An exposed β-strand beside a helix poses a mixed chemical problem: a binder must satisfy backbone hydrogen-bonding groups, cover nonpolar side chains and accommodate the charges around them. The target here, a VRR-NUC domain-containing protein from a marine sediment metagenome, presents such a site to a nanobody.

Target sequence: MPKQGPEYRFRTRLCRRFDWAGYVAVKCAGSRPFDLIVMKGGYVAAVELKALGEDISPEQRSMQVRLAEQAGIDLILLRQYPRGRVLAVSLLEGDLSERGLQMLIEVLEGFLVDE

Starting nanobody: QVQLVESGGGLVQAGGSLRLSCAASGRTSSIENVGWFRQAPGKEREIVGAIWWRVGKTYYADSVRGRVTISRDYAQNTVYLQMNSLKPEDTAVYYCAATRPLIFGGDYEPSIFDYWGQGTQVTVSS

Computed backbone of the complex, before any changes:
């Protein structure tokens, strides 16, 4: 069996954090088209997860952007950063939605304290 | 793409106050975080504090907590650093920096920030 890697641990911790914050987090099979779909109270967002040293290929990014725009949902990249930090950025052009910003605060504020 | 210009530096007596400004121009709609850093001679650049541009949430380094305030003027695309009770150890070049990601977890390293101003000198005399 494959050993657990940094992305598996990062994904697992984030899924628990989404659940703690009251979000339904659906892991997409084979991480396609996204790593996660998260939902709460009528809000839906696509979430892509990158552990240390991982990047999104230009082709993957273009496909994911098209799908998120077609679905009318946020597309958010959560990037692991050293010492338990997380960088969060919208992959869509323009500002992250107000509801998406609210979600990021609900899920990620205090995340490192729980470690 | 984004240009940052600091102003307001100068010479001030210990115990005094100073307000620095950071004017942003260019494609500023993509920026979510603005930070103030400082670098004293012979030292590495260190965080002073940061502000989430749209929300106004602030972070302050422990070394300056209680003595500085970061604020923004949304209409003027400007971020301010108000410094009070200045000490000689506050002497440094102060830099404004900006980046697109939101940062969770507290530590604000220079490497996270994509855009930098030229810096403004603050000198605190005893």
């Amino acid at each position: 069996m494959p050993k657990q890697g940094p992305e598996y641990r990062f994904r697992t911790r984030l899924c628990r954090r989404f659940d703690w914050a009251g979000y339904v987090a659906v892991k997409c099979a084979g991480s396609r088209p996204f790593d996660l779909i998260v939902m709460k109270g009528g809000y839906v967002a696509a979430v892509e997860l990158k552990a240390l040293g991982e990047d999104i290929s230009p082709e993957q990014r273009s496909m994911q952007v098209r799908l998120a725009e077609q679905a009318g949902i946020d597309l958010i990249l959560l990037r692991q950063y050293p010492r338990g930090r997380v960088l969060a950025v919208s992959l869509l052009e323009g500002d992250l939605s107000e509801r998406g910003l609210q979600m990021l605060i609900e899920v990620l504020e205090g995340f490192l304290v729980d470690e | 793409q984004v240009q940052l210009v600091e102003s307001g530096g100068g010479l001030v007596q210990a115990g005094g106050s100073l307000r620095l400004s950071c004017a942003a121009s260019g494609r500023t709609s993509s920026i979510e975080n603005v930070g103030w850093f400082r670098q004293a001679p012979g030292k590495e650049r260190e965080i002073v504090g940061a502000i989430w541009w749209r929300v106004g949430k602030t972070y302050y380094a422990d070394s300056v907590r209680g003595r500085v305030t970061i604020s923004r003027d949304y209409a003027q695309n400007t971020v301010y650093l108000q410094m009070n009770s200045l000490k000689p150890e506050d002497t440094a070049v102060y830099y404004c920096a900006a980046t697109r990601p939101l940062i969770f977890g507290g530590d604000y390293e220079p490497s996270i920030f994509d855009y930098w101003g030229q810096g403004t000198q603050v000198t605190v005399s005893s």

Numbering runs sequentially along each chain rather than by an antibody convention. All structures and effects are computed, and none has been confirmed by experiment. Each trial modifies the reference, meaning the best design so far.

## Trial 1: Position 104

F104→I, in CDR3, is predicted to be strongly deleterious. Both residues form a backbone hydrogen bond with target V86, but phenylalanine lies against target A88, L104 and L108, whereas isoleucine meets V86 and L108. The smaller, branched side chain probably fills the space between strand and helix less well.

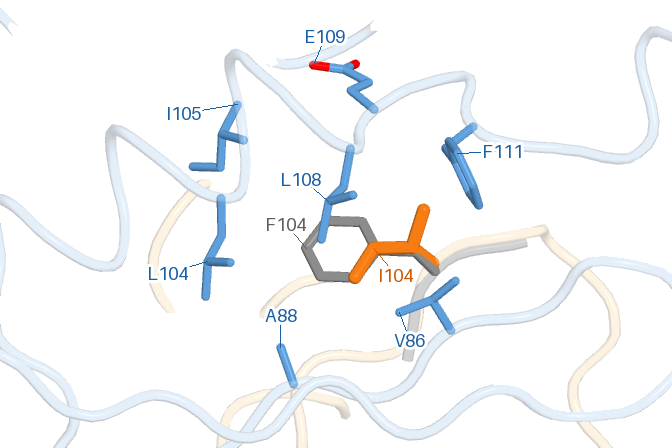
F104→I, with the old side chain gray, the new one orange and target residues, including V86, A88, L104 and L108, blue. Each close-up shows one of several predicted models, with close polar atoms joined by dashes; only those that persist from model to model count as bonds in the text.

## Trial 2: Positions 54 and 109

Together, R54→W in CDR2 and E109→D in CDR3 are predicted to diminish binding greatly. Tryptophan rests on target D95, giving up arginine's hydrogen bond to the target L96 backbone and its contact with L101. The shorter aspartate keeps a salt bridge to target R85 but loses R83. Either loss could contribute.

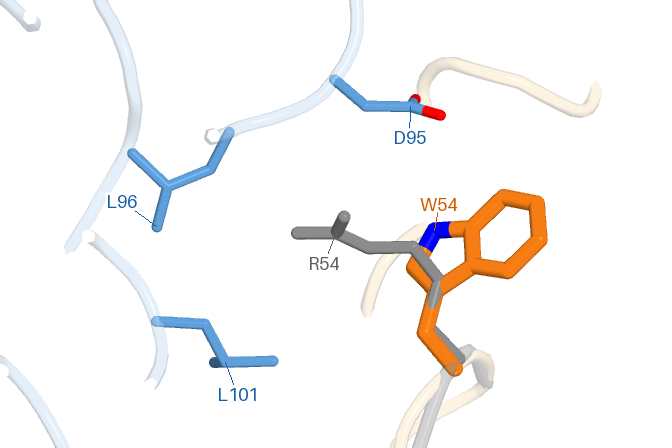
R54→W beside target D95, L96 and L101.

## Trial 3: Positions 54 and 100

Pairing R54→T with R100→K in CDR3 is predicted to be deleterious. Threonine makes no consistent contact with the target. Lysine still touches target V89 but lacks arginine's hydrogen bonds to the backbone of S90 and L92. Both edits remove a guanidinium group suited to binding carbonyls, and their costs cannot be separated.

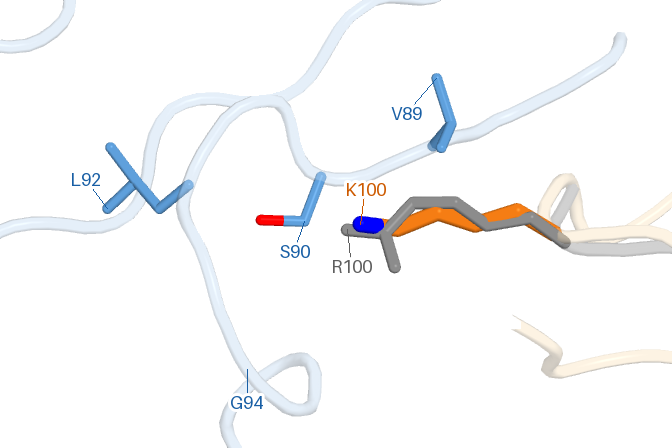
R100→K with target V89, S90, L92 and G94.

## Trial 4: Position 101

The CDR3 edit P101→Y is predicted to boost binding, and it enters the reference. Proline only grazes the target strand, while tyrosine lies against its L87 and V89. Covering these nonpolar side chains with a broad ring plausibly explains the gain, although contacts also shift elsewhere: binder I112, for example, now reaches target L87.

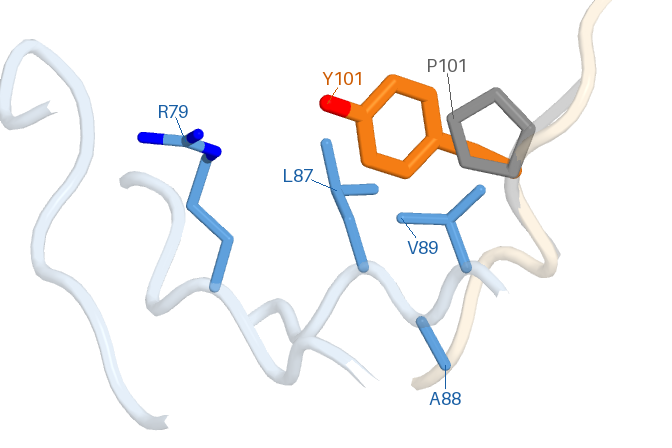
P101→Y with target R79, L87, A88 and V89.

## Trial 5: Positions 54 and 104

Combining R54→W and F104→I is predicted to be severely deleterious. In the reference, R54 engages target L96, E98 and L101, and F104 leans on the target helix. The variant cannot be placed reliably, so its contacts are unknown, but the outcome agrees with trials 1 and 2.

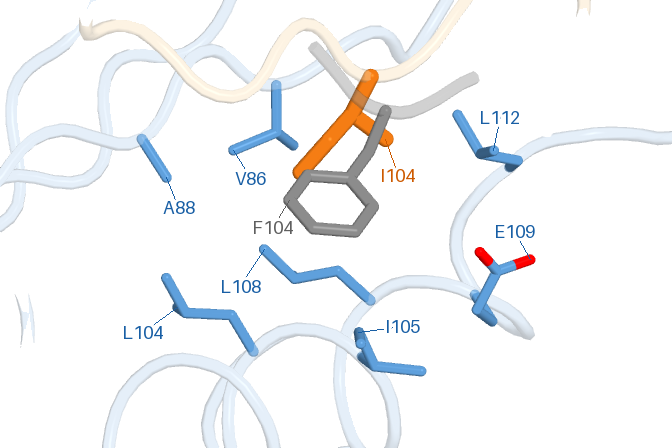
F104→I with target V86, A88, L104, I105 and L108.

## Trial 6: Position 109

In the binder, E109→P is predicted to be neutral and is not retained. Glutamate's hydrogen bond to target Y81 and salt bridges to R83 and R85 give way to proline packing against Y81 and R85. Binder D107 gains a salt bridge to target R85, which may help balance the exchange.

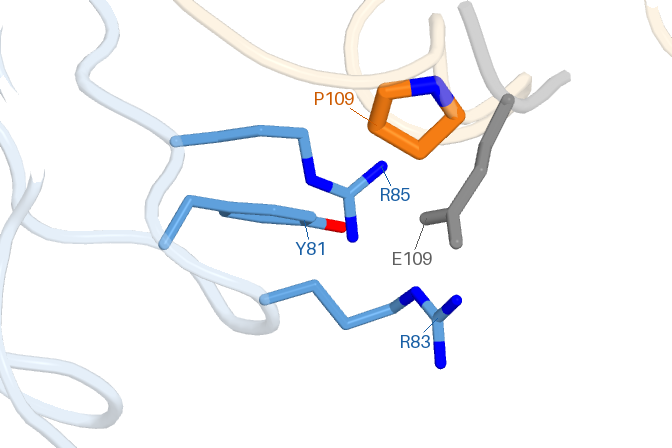
Binder E109→P beside target Y81, R83 and R85.

## Trial 7: Position 112

I112→L, in CDR3, is predicted to leave binding essentially unchanged, so the reference stands. Either isomer contacts target Y81 and L87, although binder Y101 loses its contact with L87 in the variant. Exact side-chain shape seems unimportant here.

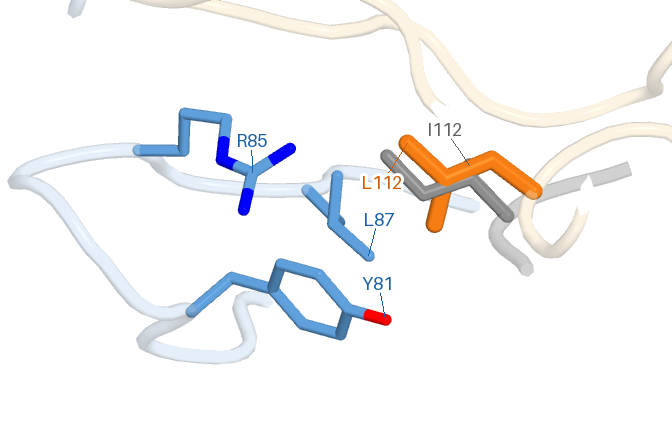
I112→L with target Y81, R85 and L87.

## Trial 8: Positions 29 and 54

S29→N in CDR1, made with R54→M, is predicted to diminish binding sharply. Position 29 only brushes target D95 before and after. Methionine is long and flexible but cannot reproduce arginine's hydrogen bond to target L96 or salt bridge to E98, and it scarcely reaches L101. The contacts suggest that position 54 is the likelier cause.

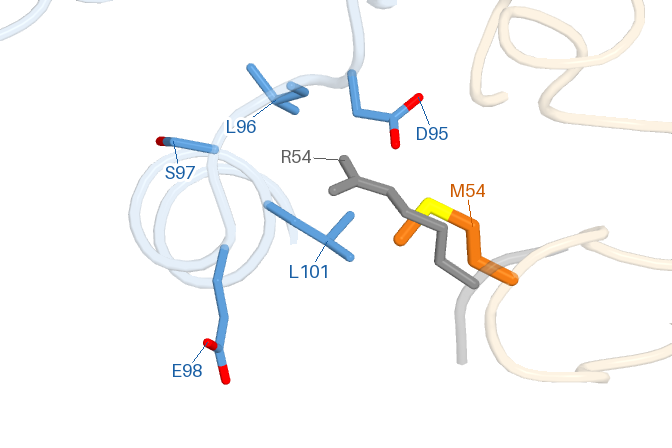
R54→M with target D95, L96, E98 and L101.

## Trial 9: Positions 29 and 112

The predicted effect of S29→R with I112→V is neutral, and neither is kept. Despite its opposite charge, arginine makes only glancing contact with target D95. Valine retains target L87 but loses Y81, suggesting that the latter contact is dispensable.

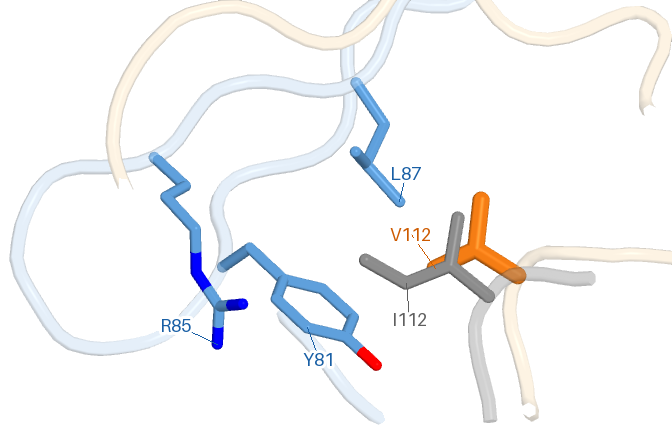
I112→V with target Y81, R85 and L87.

## Trial 10: Position 29

On its own, S29→H is predicted to be neutral, and serine stays. Histidine likewise hardly meets target D95, as might be expected of a position at the rim of the interface.

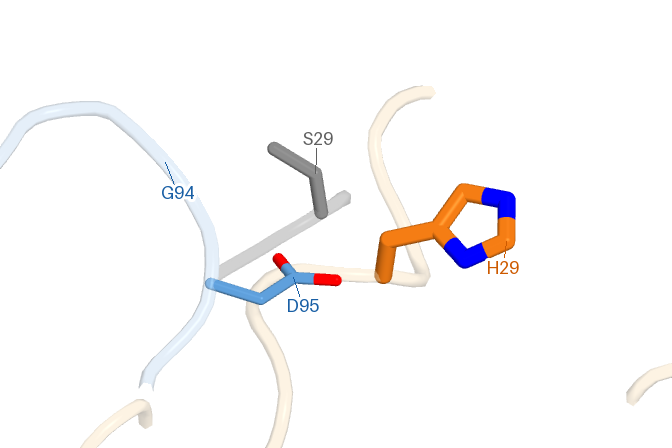
S29→H near target G94 and D95.

## Trial 11: Positions 30 and 109

S30→P in CDR1 and E109→P in CDR3 are jointly predicted to be beneficial, and both are carried forward. Where serine skimmed target D95, P30 sits against G94, whose lack of a side chain allows close approach. P109 repeats the contacts of trial 6. Because that edit alone is neutral, the gain probably depends on P30, by itself or in concert with P109.

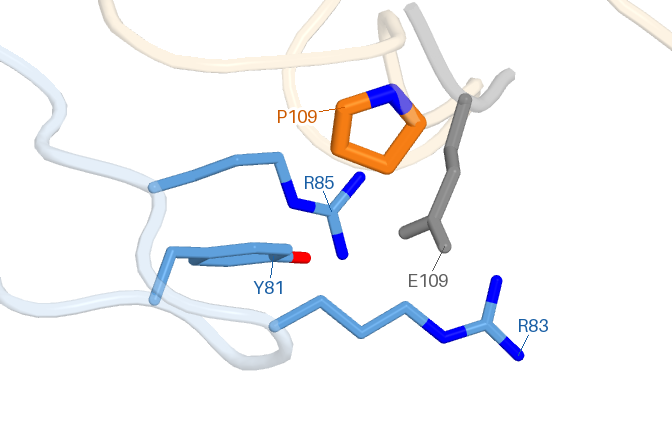
Binder E109→P with target Y81, R83 and R85.

## Trial 12: Positions 30 and 54

P30→D with R54→N is predicted to be highly deleterious. Aspartate abandons target G94, and asparagine loses arginine's contacts with target L96, E98 and L101. Binder E32 also comes close to the like-charged target D95. Adding negative charge while removing positive charge probably suits this acidic region poorly.

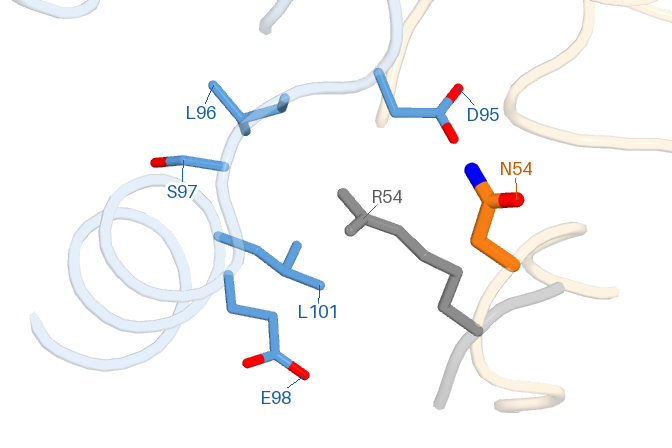
R54→N with target D95, L96, E98 and L101.

## Trial 13: Positions 101 and 107

The CDR3 pair Y101→W and D107→N is predicted to be neutral, leaving the reference unchanged. Tryptophan keeps target L87 and V89 and extends to L77, R79 and A88. Asparagine preserves the backbone hydrogen bond with target R85 but replaces the salt bridge with a hydrogen bond. A gain may offset a loss, or both changes may matter little.

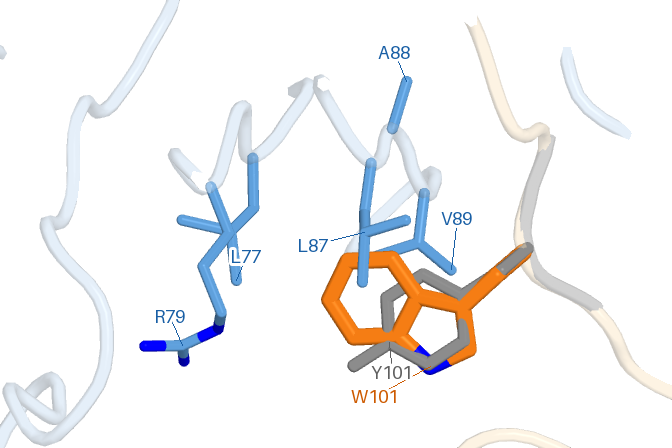
Y101→W with target L77, R79, L87, A88 and V89.

## Trial 14: Positions 33 and 103

N33→T in CDR1 and I103→L in CDR3 are together predicted to boost binding, and both join the reference. Leucine keeps the contact with target L87 and adds R85, whose long side chain offers nonpolar surface. Neither residue at binder position 33 consistently touches the target. The added packing is a plausible cause, but threonine could act indirectly through loop shape.

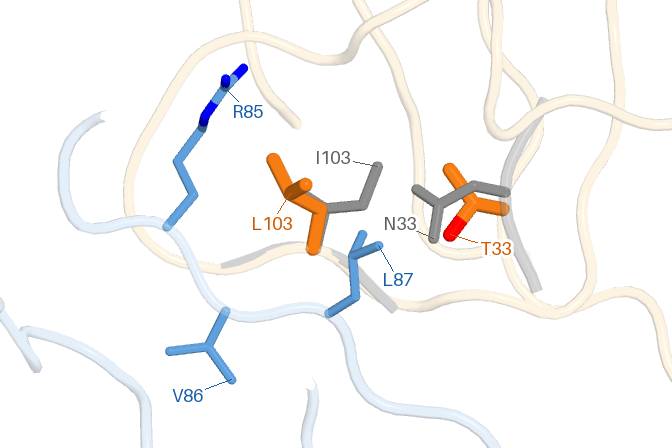
I103→L and N33→T, with target R85, V86 and L87.

## Trial 15: Position 101

Y101→D is predicted to diminish binding. The short, charged side chain makes little contact with target L87 and V89, which tyrosine covered. This supports the inference from trial 4 that the patch favors a broad nonpolar surface.

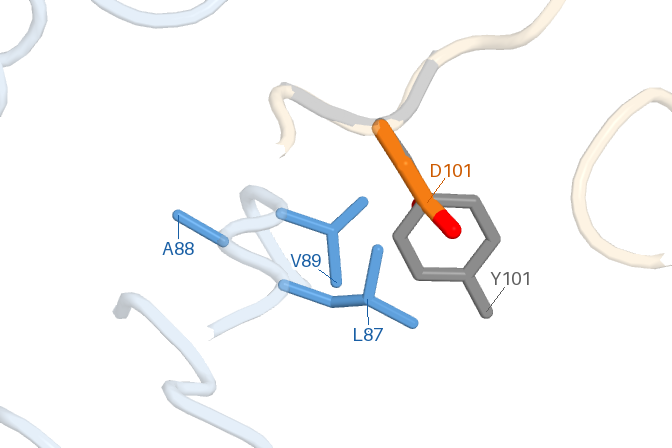
Y101→D with target L87, A88 and V89.

## Trial 16: Position 106

In CDR3, G106→V is predicted to be strongly deleterious. Both residues merely graze target R85, so the contacts do not explain the result. Glycine may permit a loop conformation that valine cannot readily adopt.

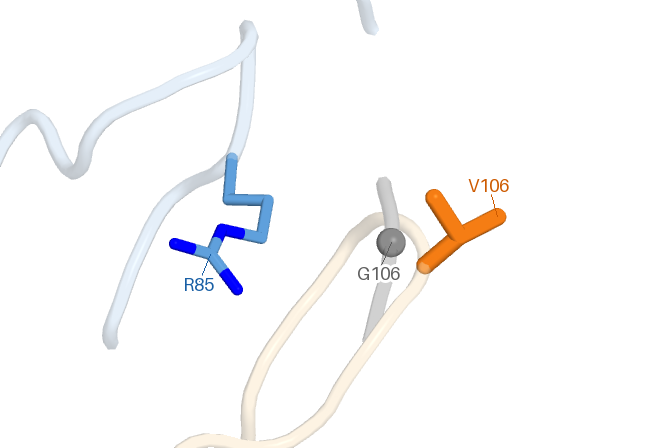
G106→V near target R85.

## The resulting design

The best design is that of trial 14, which carries S30→P, N33→T, P101→Y, I103→L and E109→P. It is predicted to bind far better than the starting nanobody, and its interface is modelled with confidence.

Final sequence: QVQLVESGGGLVQAGGSLRLSCAASGRTSPIETVGWFRQAPGKEREIVGAIWWRVGKTYYADSVRGRVTISRDYAQNTVYLQMNSLKPEDTAVYYCAATRYLLFGGDYPPSIFDYWGQGTQVTVSS

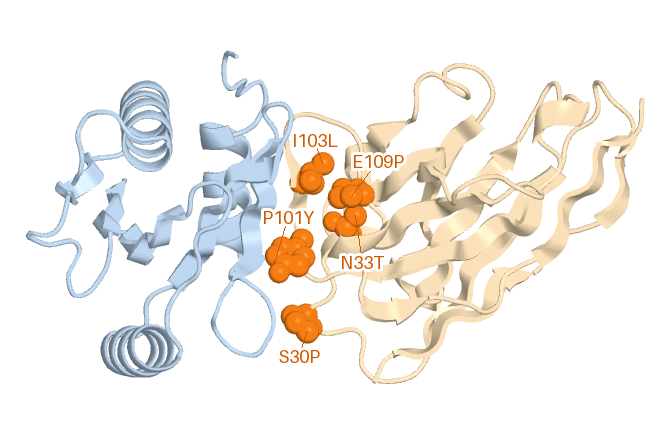
The final complex, with the target pale blue, the binder pale orange and side chains that differ from the start as orange spheres.

The predictions favor a CDR3 that pairs with the target strand, through backbone hydrogen bonds from binder L102 and F104 to target A88 and V86. Around this pairing, they favor phenylalanine at 104 to reach the target helix, an aromatic ring at 101 over target L87 and V89, and leucine at 103, tested only alongside T33. Toward the target loop, the preferred binder has proline at 30 and arginines at 54 and 100 that hydrogen-bond to the target backbone. Binder W52, V55 and K57 also contact the helix but remain untested.

Binder positions 29, 109 and 112 appear tolerant of the replacements tried. The changes to avoid are isoleucine at 104, aspartate at 101, valine in place of G106, and loss of R54. Although R54 is never edited alone, every variant lacking it is predicted to bind less well.